# Mutations in an antibody Fv against a DsrE family protein

Target, a DsrE family protein from a Xanthomonadales bacterium: MKALIFVTENHLSANVQWQYDRVMALLSYDYDVSLVFMNEGVSQLQSKMWNILGLMEVNQVYVFESGNELNTRLEYEVITISEIKELIAQVDIVI

Starting antibody Fv: VH: DVQLQESGPSLVKPSQTLSLTCSVTGDSFTSNFVSWIRKFPGNRLEYMGFVSYFGSTFYNPSLKSRISITRDTSKNQYYLDLNSVTTEDTATYYCANRGLSYWGQGTLVTVSA VL: DIVLTQSPATLSVTPGNSVSLSCRASQSIEIDLHWYQQKSHESPRLLIKYASILVSGIPSRFSGSGSGTDFTLSINSVETEDFGMYFCQQSYNKQRTFGGGTKLEIK

The predicted pose of the binder on its target:
């Protein structure tokens, strides 16, 4: 099963822990997971909270239309809206 | 599971372009990112670069403008082109996934007049 | 640039004895250090990822430790199939640098 997760909220948001736990649960069920960071969600990458993804070999990390290099240890690829649509077409679920 | 296999010529003349293909099989996001690595005589490994799913690349600065790594998504194939080769480019060439946990069998390329 | 220095260059051991192989990074790479084995005429095989995580299917006599700049691969009770080259490799940055290797050979 392939899942695409959109991460849009600031790392200080009340919903962040719930989304994190949900992603970890999907990974525990052997889902192929891709994450797209956008809007205020980019702060979650810089907060280091997702660094565990590297240990889990979750390598499909994307950032929507960021012009600036981000301070993060995770490798990411900057993508456009057309590339997001392409990802959506490849996955079984979008969250 | 991901499987990778290198193919291409085993002999290339100096000043020509070395062109190799990596054929990838597997139904996983891990098949969407390919690295190229080479092993010189004397057992030295060099990471050459990668291409990502949407075509982002990284090239080892030591190879600069000589290297090009591209992909054909319809064939699930990845390509290495190394221009203007010399005898110092004689090596075994490998393709691998992003985490370098799955490797092809390697192909020896000799650069000789 | 991150440089990985492996020592010793060659390590001779009698089967049944234990050994440790060293990899030193020129700057901190945290735990982003991986170990590979390469036997003659084979592709590299990942043994240890992220300094200490044993890869599935690798014998438990292999273990890894370290963080920052100093890393160790340990082989408890070396077996004859363990002889060959060992490489460390960093994933801290995109250069994904390899160490120069340690040759493990029969004494």
């Amino acid at each position: 099963m392939k899942a695409l997760i959109f991460v849009t909220e600031n790392h200080l948001s009340a919903n962040v822990q719930w989304q994190y736990d949900r992603v970890m649960a999907l990974l525990s069920y052997d889902y192929d997971v891709s994450l797209v960071f956008m809007n205020e969600g980019v702060s979650q990458l810089q907060s280091k909270m997702w660094n565990i993804l590297g240990l889990m070999e979750v390598n499909q990390v994307y950032v929507f239309e960021s012009g600036n290099e981000l301070n993060t240890r995770l490798e990411y690829e900057v993508i456009t809206i057309s590339e997001i649509k392409e990802l959506i077409a490849q996955v079984d679920i979008v969250i | 599971d991901v499987q990778l296999q290198e193919s291409g010529p085993s002999l290339v003349k100096p000043s020509q372009t070395l062109s190799l293909t990596c054929s990838v099989t597997g139904d996983s996001f891990t098949s969407n990112f390919v690295s190229w690595i080479r092993k010189f005589p004397g057992n030295r490994l060099e990471y050459m670069g990668f291409v990502s799913y949407f075509g982002s690349t990284f090239y080892n600065p030591s190879l600069k403008s000589r290297i090009s790594i591209t992909r054909d998504t319809s064939k699930n194939q990845y390509y290495l082109d190394l221009n203007s080769v010399t005898t110092e480019d004689t090596a075994t060439y490998y393709c691998a996934n992003r985490g370098l946990s799955y490797w092809g069998q390697g192909t020896l390329v000799t650069v000789s007049a | 640039d991150i440089v990985l220095t492996q020592s010793p260059a060659t390590l001779s051991v009698t089967p049944g004895n234990s050994v440790s192989l060293s990899c030193r990074a020129s700057q901190s790479i945290e735990i982003d250090l991986h170990w590979y084995q390469q036997k003659s005429h084979e592709s590299p095989r990942l043994l240890i990822k992220y300094a200490s995580i044993l890869v599935s299917g690798i014998p438990s006599r292999f273990s890894g430790s370290g963080s920052g700049t100093d890393f160790t691969l340990s082989i408890n009770s070396v077996e004859t199939e363990d002889f060959g080259m060992y490489f460390c490799q960093q994933s801290y940055n995109k250069q994904r640098t390899f160490g120069g290797g340690t040759k493990l050979e029969i004494k």

All structures and outcomes here were computed rather than measured. Residues were numbered sequentially along each chain, not by an antibody scheme.

The site spanned helices, strands and loops. In CDR-H2, heavy-chain F54 lay against target Y62, E77, I79, E83 and L87, while in CDR-H1, heavy-chain F29 covered a patch including target K2, D32 and V91. Heavy-chain R98 and light-chain R96 paired with target E75, and light-chain E30 and D32 with target R73.

## Trial 1: light-chain Y50D

Light-chain Y50D, in CDR-L2, was predicted to diminish binding, so the starting design was retained. The tyrosine had rested on target G54 and L55, hydrogen-bonding to the G54 backbone. The variant could not be placed reliably, perhaps because a short, charged side chain suited that nonpolar surface poorly.

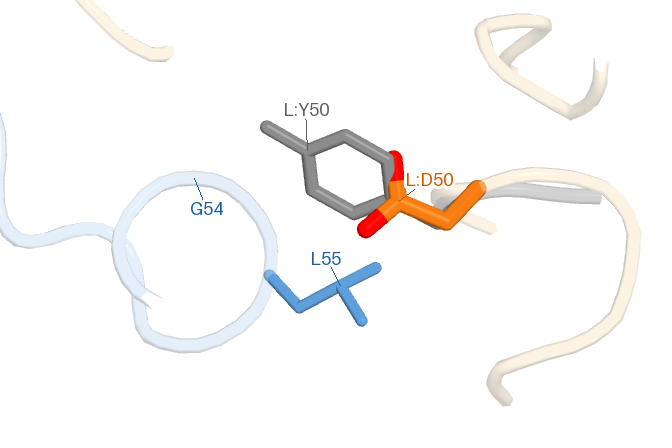
Light-chain Y50D laid onto the earlier pose, with the old side chain gray, the new one orange, and target G54 and L55 blue. Throughout, dashed lines are the polar contacts of just the one model drawn; the text goes by what most predictions agree on, which may be fewer bonds.

## Trial 2: heavy-chain S56R

Heavy-chain S56R, in CDR-H2, came out ahead in the prediction and became the best design so far. Serine had hydrogen-bonded to target E77. Arginine formed salt bridges with target E77 and E83, plus a hydrogen bond to the target V78 backbone. Its reach and positive charge probably suited this acidic pair.

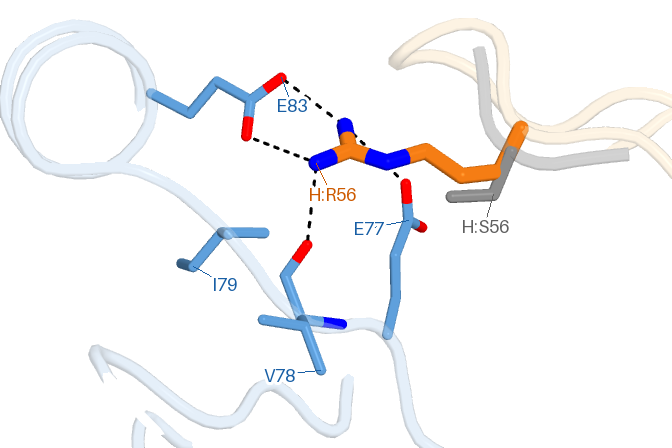
Heavy-chain S56R with target E77, V78, I79 and E83.

## Trial 3: heavy-chain F54V

With heavy-chain F54V, the design was far less likely to bind, by the model, and the mutation was dropped. The ring had packed against the patch around target Y62, I79 and L87, whereas valine yielded no dependable pose. Though also hydrophobic, it was probably too small to cover that surface.

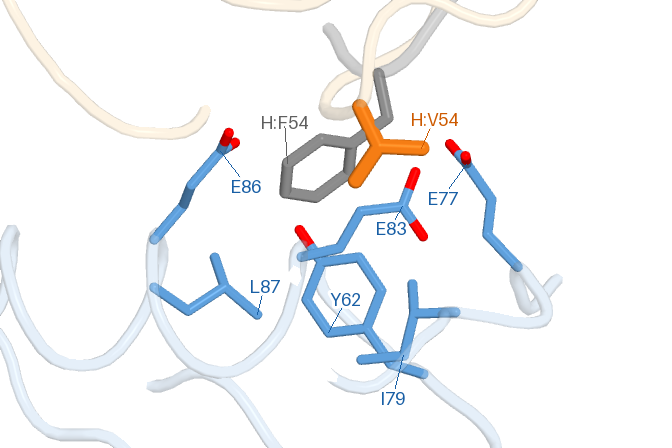
Heavy-chain F54V with target Y62, E77, I79, E83, E86 and L87.

## Trial 4: light-chain I31N

Light-chain I31N, in CDR-L1, left predicted binding about the same and was not kept. Both side chains only grazed target L55, which may explain why polarity mattered little. Elsewhere, heavy-chain Y53 gained a hydrogen bond to target E86 without evident benefit.

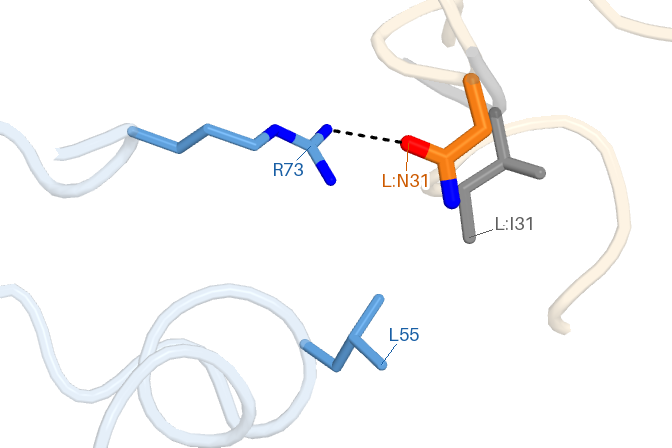
Light-chain I31N with target L55 and R73.

## Trial 5: heavy-chain R98N and light-chain K49A/Y50H

Heavy-chain R98N with light-chain K49A/Y50H came out behind in the prediction and was discarded. In CDR-H3, asparagine still touched target N59 but lost arginine's hydrogen bond to that backbone and its salt bridge with target E75. The framework alanine gave up lysine's salt bridge with target E57. Histidine stayed on target L55 without tyrosine's bond to G54. New contacts from heavy-chain T30 to target D32 and heavy-chain N32 to target Y62 apparently did not compensate, though no single mutation could be blamed.

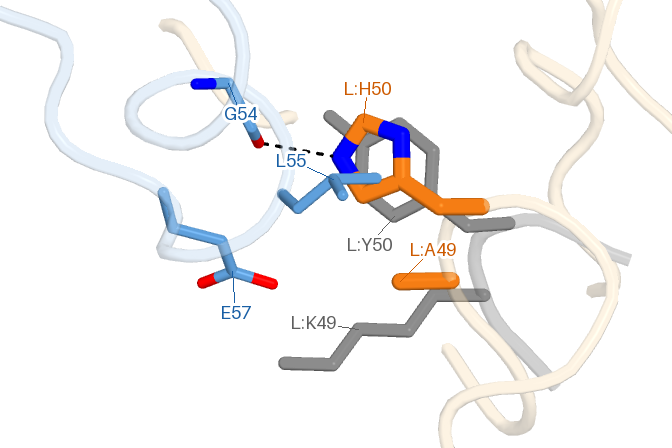
Light-chain K49A/Y50H with target G54, L55 and E57.

## Trial 6: heavy-chain S52T

Heavy-chain S52T, in CDR-H2, was predicted to boost binding and joined S56R in the best design so far. Threonine preserved serine's hydrogen bond to target E77 and also packed against that residue. The extra methyl group probably tightened the fit without sacrificing the hydroxyl.

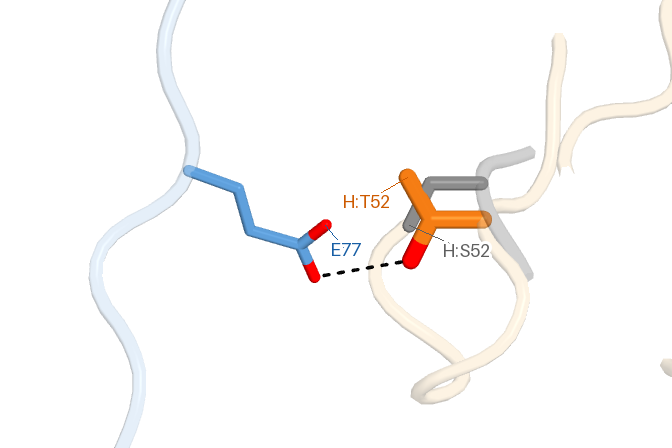
Heavy-chain S52T beside target E77.

## Trial 7: heavy-chain V34T/R98F and light-chain K49Q

Together, heavy-chain V34T/R98F and light-chain K49Q made the design more likely to bind, by the model, and all three were carried forward. Heavy-chain position 34, in CDR-H1, had no lasting target contact before or after. Phenylalanine packed against target E75, replacing arginine's salt bridge there and losing its contacts with target N59. Light-chain K49, by then only packing against target E57, became a glutamine that brushed target L55.

Heavy-chain Y53 gained a hydrogen bond to target Q90, as did the heavy-chain F54 backbone to target E77. However, bonds from heavy-chain S28 to target D32 and light-chain Y50 to target G54 disappeared, and heavy-chain D27 approached the like-charged target D32. These mixed changes did not clearly explain the gain.

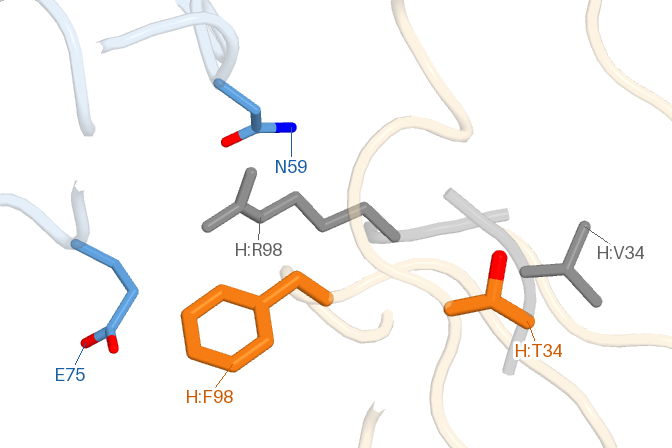
Heavy-chain V34T/R98F with target N59 and E75.

## Trial 8: heavy-chain F98K

Heavy-chain F98K came out far ahead in the prediction and was kept. Where phenylalanine had lain against target E75, lysine lay against target E57, without a salt bridge. Heavy-chain Y102 also packed against E57 and took over hydrogen bonding to it from heavy-chain S101, while the heavy-chain N32 backbone gained a bond to target N59. A flexible, positive side chain plausibly suited these acidic loops, but the original arginine had been positive too, so the neighbouring rearrangement may have mattered as much.

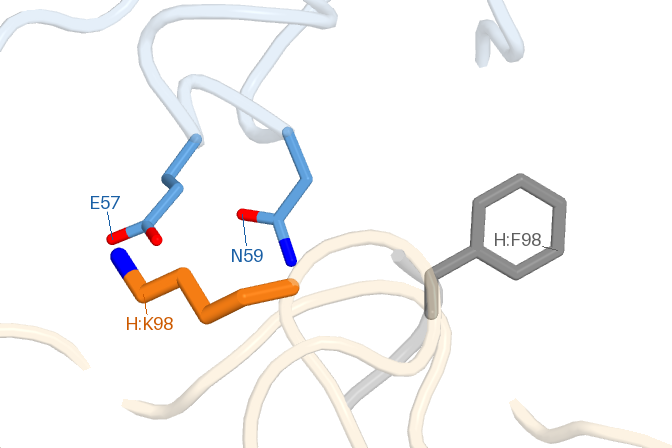
Heavy-chain F98K with target E57 and N59, the old binder laid onto the new pose.

## Trial 9: heavy-chain F29Y/T30Y/N32K

Heavy-chain F29Y/T30Y/N32K, all in CDR-H1, was predicted to diminish binding and was set aside. Heavy-chain position 29 left target K2, D32 and V91 for Q60. Lysine also settled against target Q60, losing asparagine's hydrogen bonds with target N59. Heavy-chain Y30 bonded to target D32, where threonine had only skimmed Q60, but the losses probably outweighed that addition.

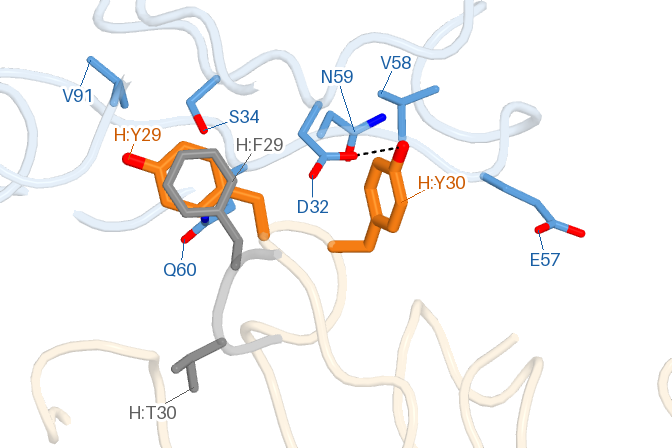
Heavy-chain F29Y/T30Y with target residues including D32, N59, Q60 and V91.

## Trial 10: heavy-chain R56I

Heavy-chain R56I fell far behind the best design so far in the prediction, so arginine stayed. No trustworthy pose emerged. Branched and nonpolar, isoleucine could not reproduce the salt bridges to target E77 and E83 or the side-chain bond to the V78 backbone, a likely reason for the drop.

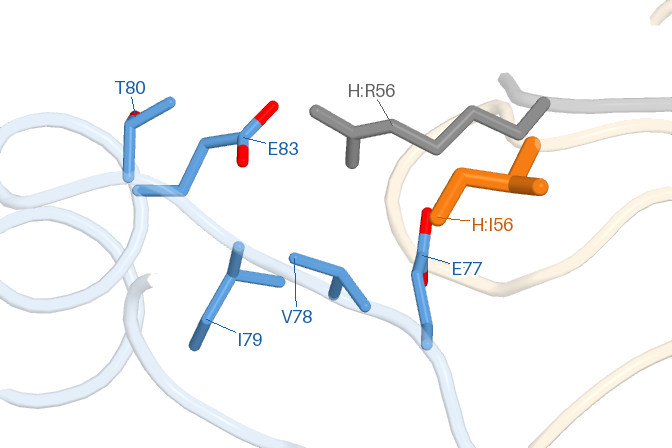
Heavy-chain R56I laid onto the earlier pose, with target residues including E77, V78 and E83.

## Trial 11: heavy-chain S28G

Predicted binding was essentially unchanged by heavy-chain S28G, in CDR-H1, and the mutation was not adopted. Serine had made only glancing contact with target K2 and D32, while glycine hydrogen-bonded to K2 through its backbone. The serine side chain appeared to contribute little.

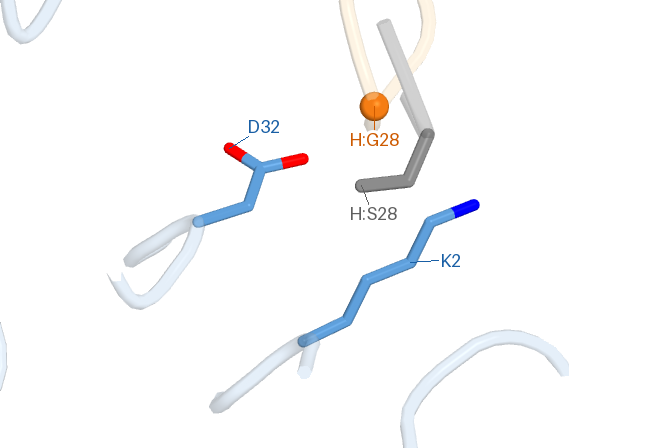
Heavy-chain S28G beside target K2 and D32.

## Trial 12: heavy-chain F54N/S101N and light-chain Y50W

Heavy-chain F54N/S101N with light-chain Y50W was predicted to diminish binding sharply and was dropped. Beforehand, heavy-chain F54 had covered the patch around target I79, heavy-chain S101 in CDR-H3 had grazed target E57, and light-chain Y50 had rested on target L55 and R73. The variant's placement was uncertain. Trading the phenylalanine ring for a small amide was a plausible cause, given trial 3, but was not tested alone.

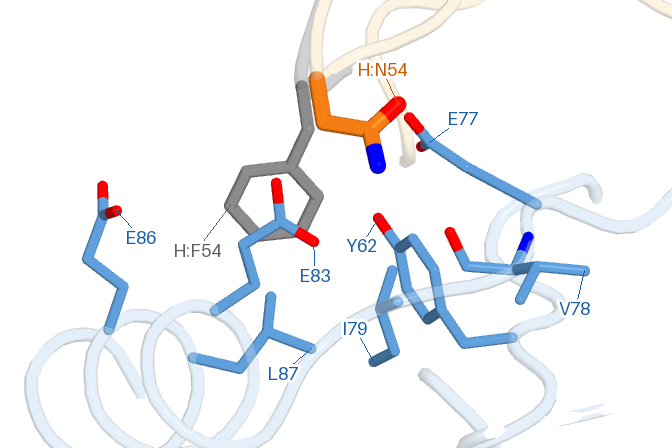
Heavy-chain F54N laid onto the earlier pose, with target residues including Y62, I79 and L87.

## Trial 13: heavy-chain F29R/F33G and light-chain R96Q

By the model, heavy-chain F29R/F33G with light-chain R96Q was far less likely to bind, and it was not kept. Arginine abandoned the patch at target K2, D32 and V91 for a backbone-to-backbone bond with target N59. Glycine removed a CDR-H1 ring from target E75 and Y76, and glutamine ended the CDR-L3 salt bridge to E75. Heavy-chain K98 switched from target E57 to pair with E75, while heavy-chain N32 and light-chain Q49 also lost contacts. Lost aromatic packing and charge pairing may both have contributed.

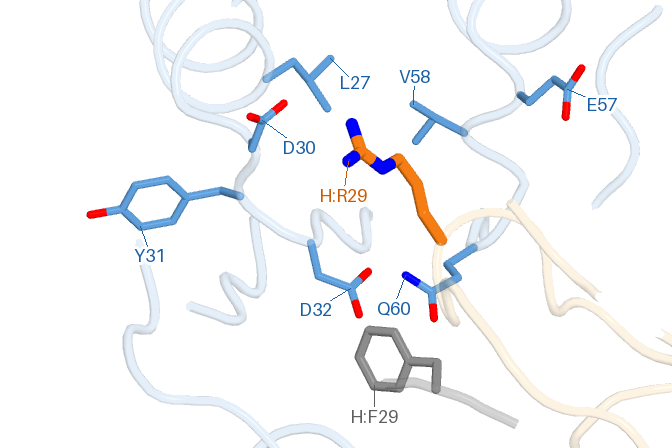
Heavy-chain F29R with target residues including D32, E57 and Q60, the old binder laid onto the new pose.

## Trial 14: heavy-chain F29Y/N32F/F54S

Heavy-chain F29Y/N32F/F54S came out far behind in the prediction and was discarded. The original residues had engaged the target's V91 patch, N59 and I79 patch, respectively, and the model found no convincing arrangement for their replacements. Losing asparagine's hydrogen-bonding amide and the CDR-H2 ring could both have hurt, though the effects could not be separated.

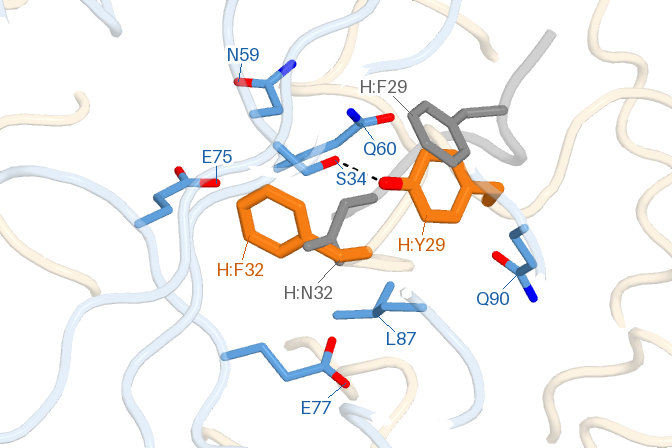
Heavy-chain F29Y/N32F with target residues including S34, N59 and Q60.

## Trial 15: heavy-chain F29Y/T52E/Y53W

Heavy-chain F29Y/T52E/Y53W was predicted to diminish binding greatly, leaving the best design so far unchanged. The Fv adopted a different pose, in which heavy-chain position 29 had no stable contact. Hydrogen bonds from heavy-chain T52 to target E77 and heavy-chain Y53 to target Q90 vanished. Instead, glutamate brushed target I52 and tryptophan lay against target L55. Repulsion between the new glutamate and target E77 may have encouraged the move.

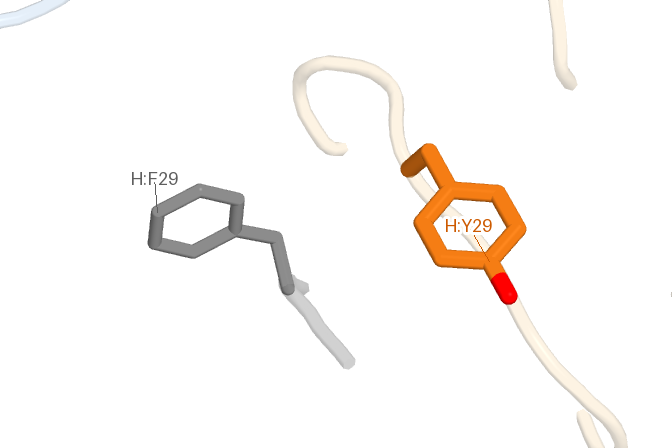
Heavy-chain F29Y, the old binder laid onto the new pose, with no target residue near enough to draw.

## Trial 16: heavy-chain R56F

Heavy-chain R56F made the design far less likely to bind, by the model, and was not retained. Arginine's network with target E77, V78 and E83 gave way to a poorly defined pose. Since serine had been tolerated and isoleucine had not, this position seemed to need polarity more than bulk.

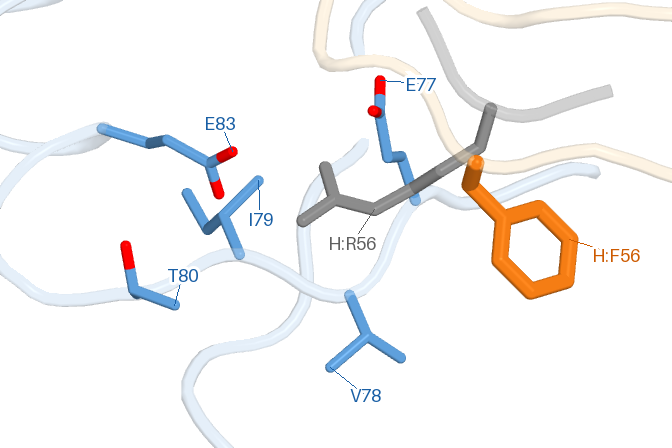
Heavy-chain R56F with target E77, V78, I79, T80 and E83.

## The overall best design

The best design came from trial 8 and carried heavy-chain V34T/S52T/S56R/R98K and light-chain K49Q. It came out far ahead of the start in the prediction, with a confidently modelled interface.

Final sequence: VH: DVQLQESGPSLVKPSQTLSLTCSVTGDSFTSNFTSWIRKFPGNRLEYMGFVTYFGRTFYNPSLKSRISITRDTSKNQYYLDLNSVTTEDTATYYCANKGLSYWGQGTLVTVSA VL: DIVLTQSPATLSVTPGNSVSLSCRASQSIEIDLHWYQQKSHESPRLLIQYASILVSGIPSRFSGSGSGTDFTLSINSVETEDFGMYFCQQSYNKQRTFGGGTKLEIK

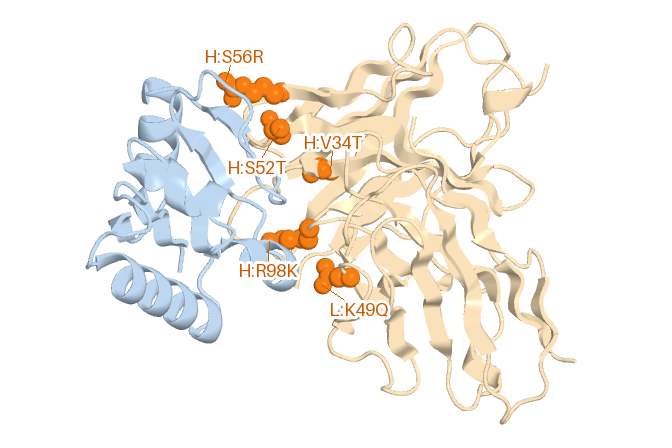
The whole final complex, with the target pale blue, the binder pale orange, and side chains differing from the start as orange spheres.

## What this target wanted from a binder

The predictions spoke most clearly about CDR-H2. They favored heavy-chain F54 as a large hydrophobic ring against target Y62, I79 and L87, heavy-chain R56 as a long positive side chain bridging target E77 and E83, and heavy-chain T52 as a small hydrogen-bond donor to E77. In CDR-H3, they strongly preferred lysine to phenylalanine at heavy-chain position 98, beside target E57. Against target L55, they preferred light-chain Y50 to aspartate.

Less directly, combined mutations favored keeping the rings of heavy-chain F29 and F33, the amide of heavy-chain N32 at target N59, and the charge of light-chain R96 at target E75. Light-chain E30 and D32 still paired with target R73 but were never varied.

The predictions argued against shrinking heavy-chain F54, making heavy-chain position 56 hydrophobic and, more tentatively, placing an acid next to target E77.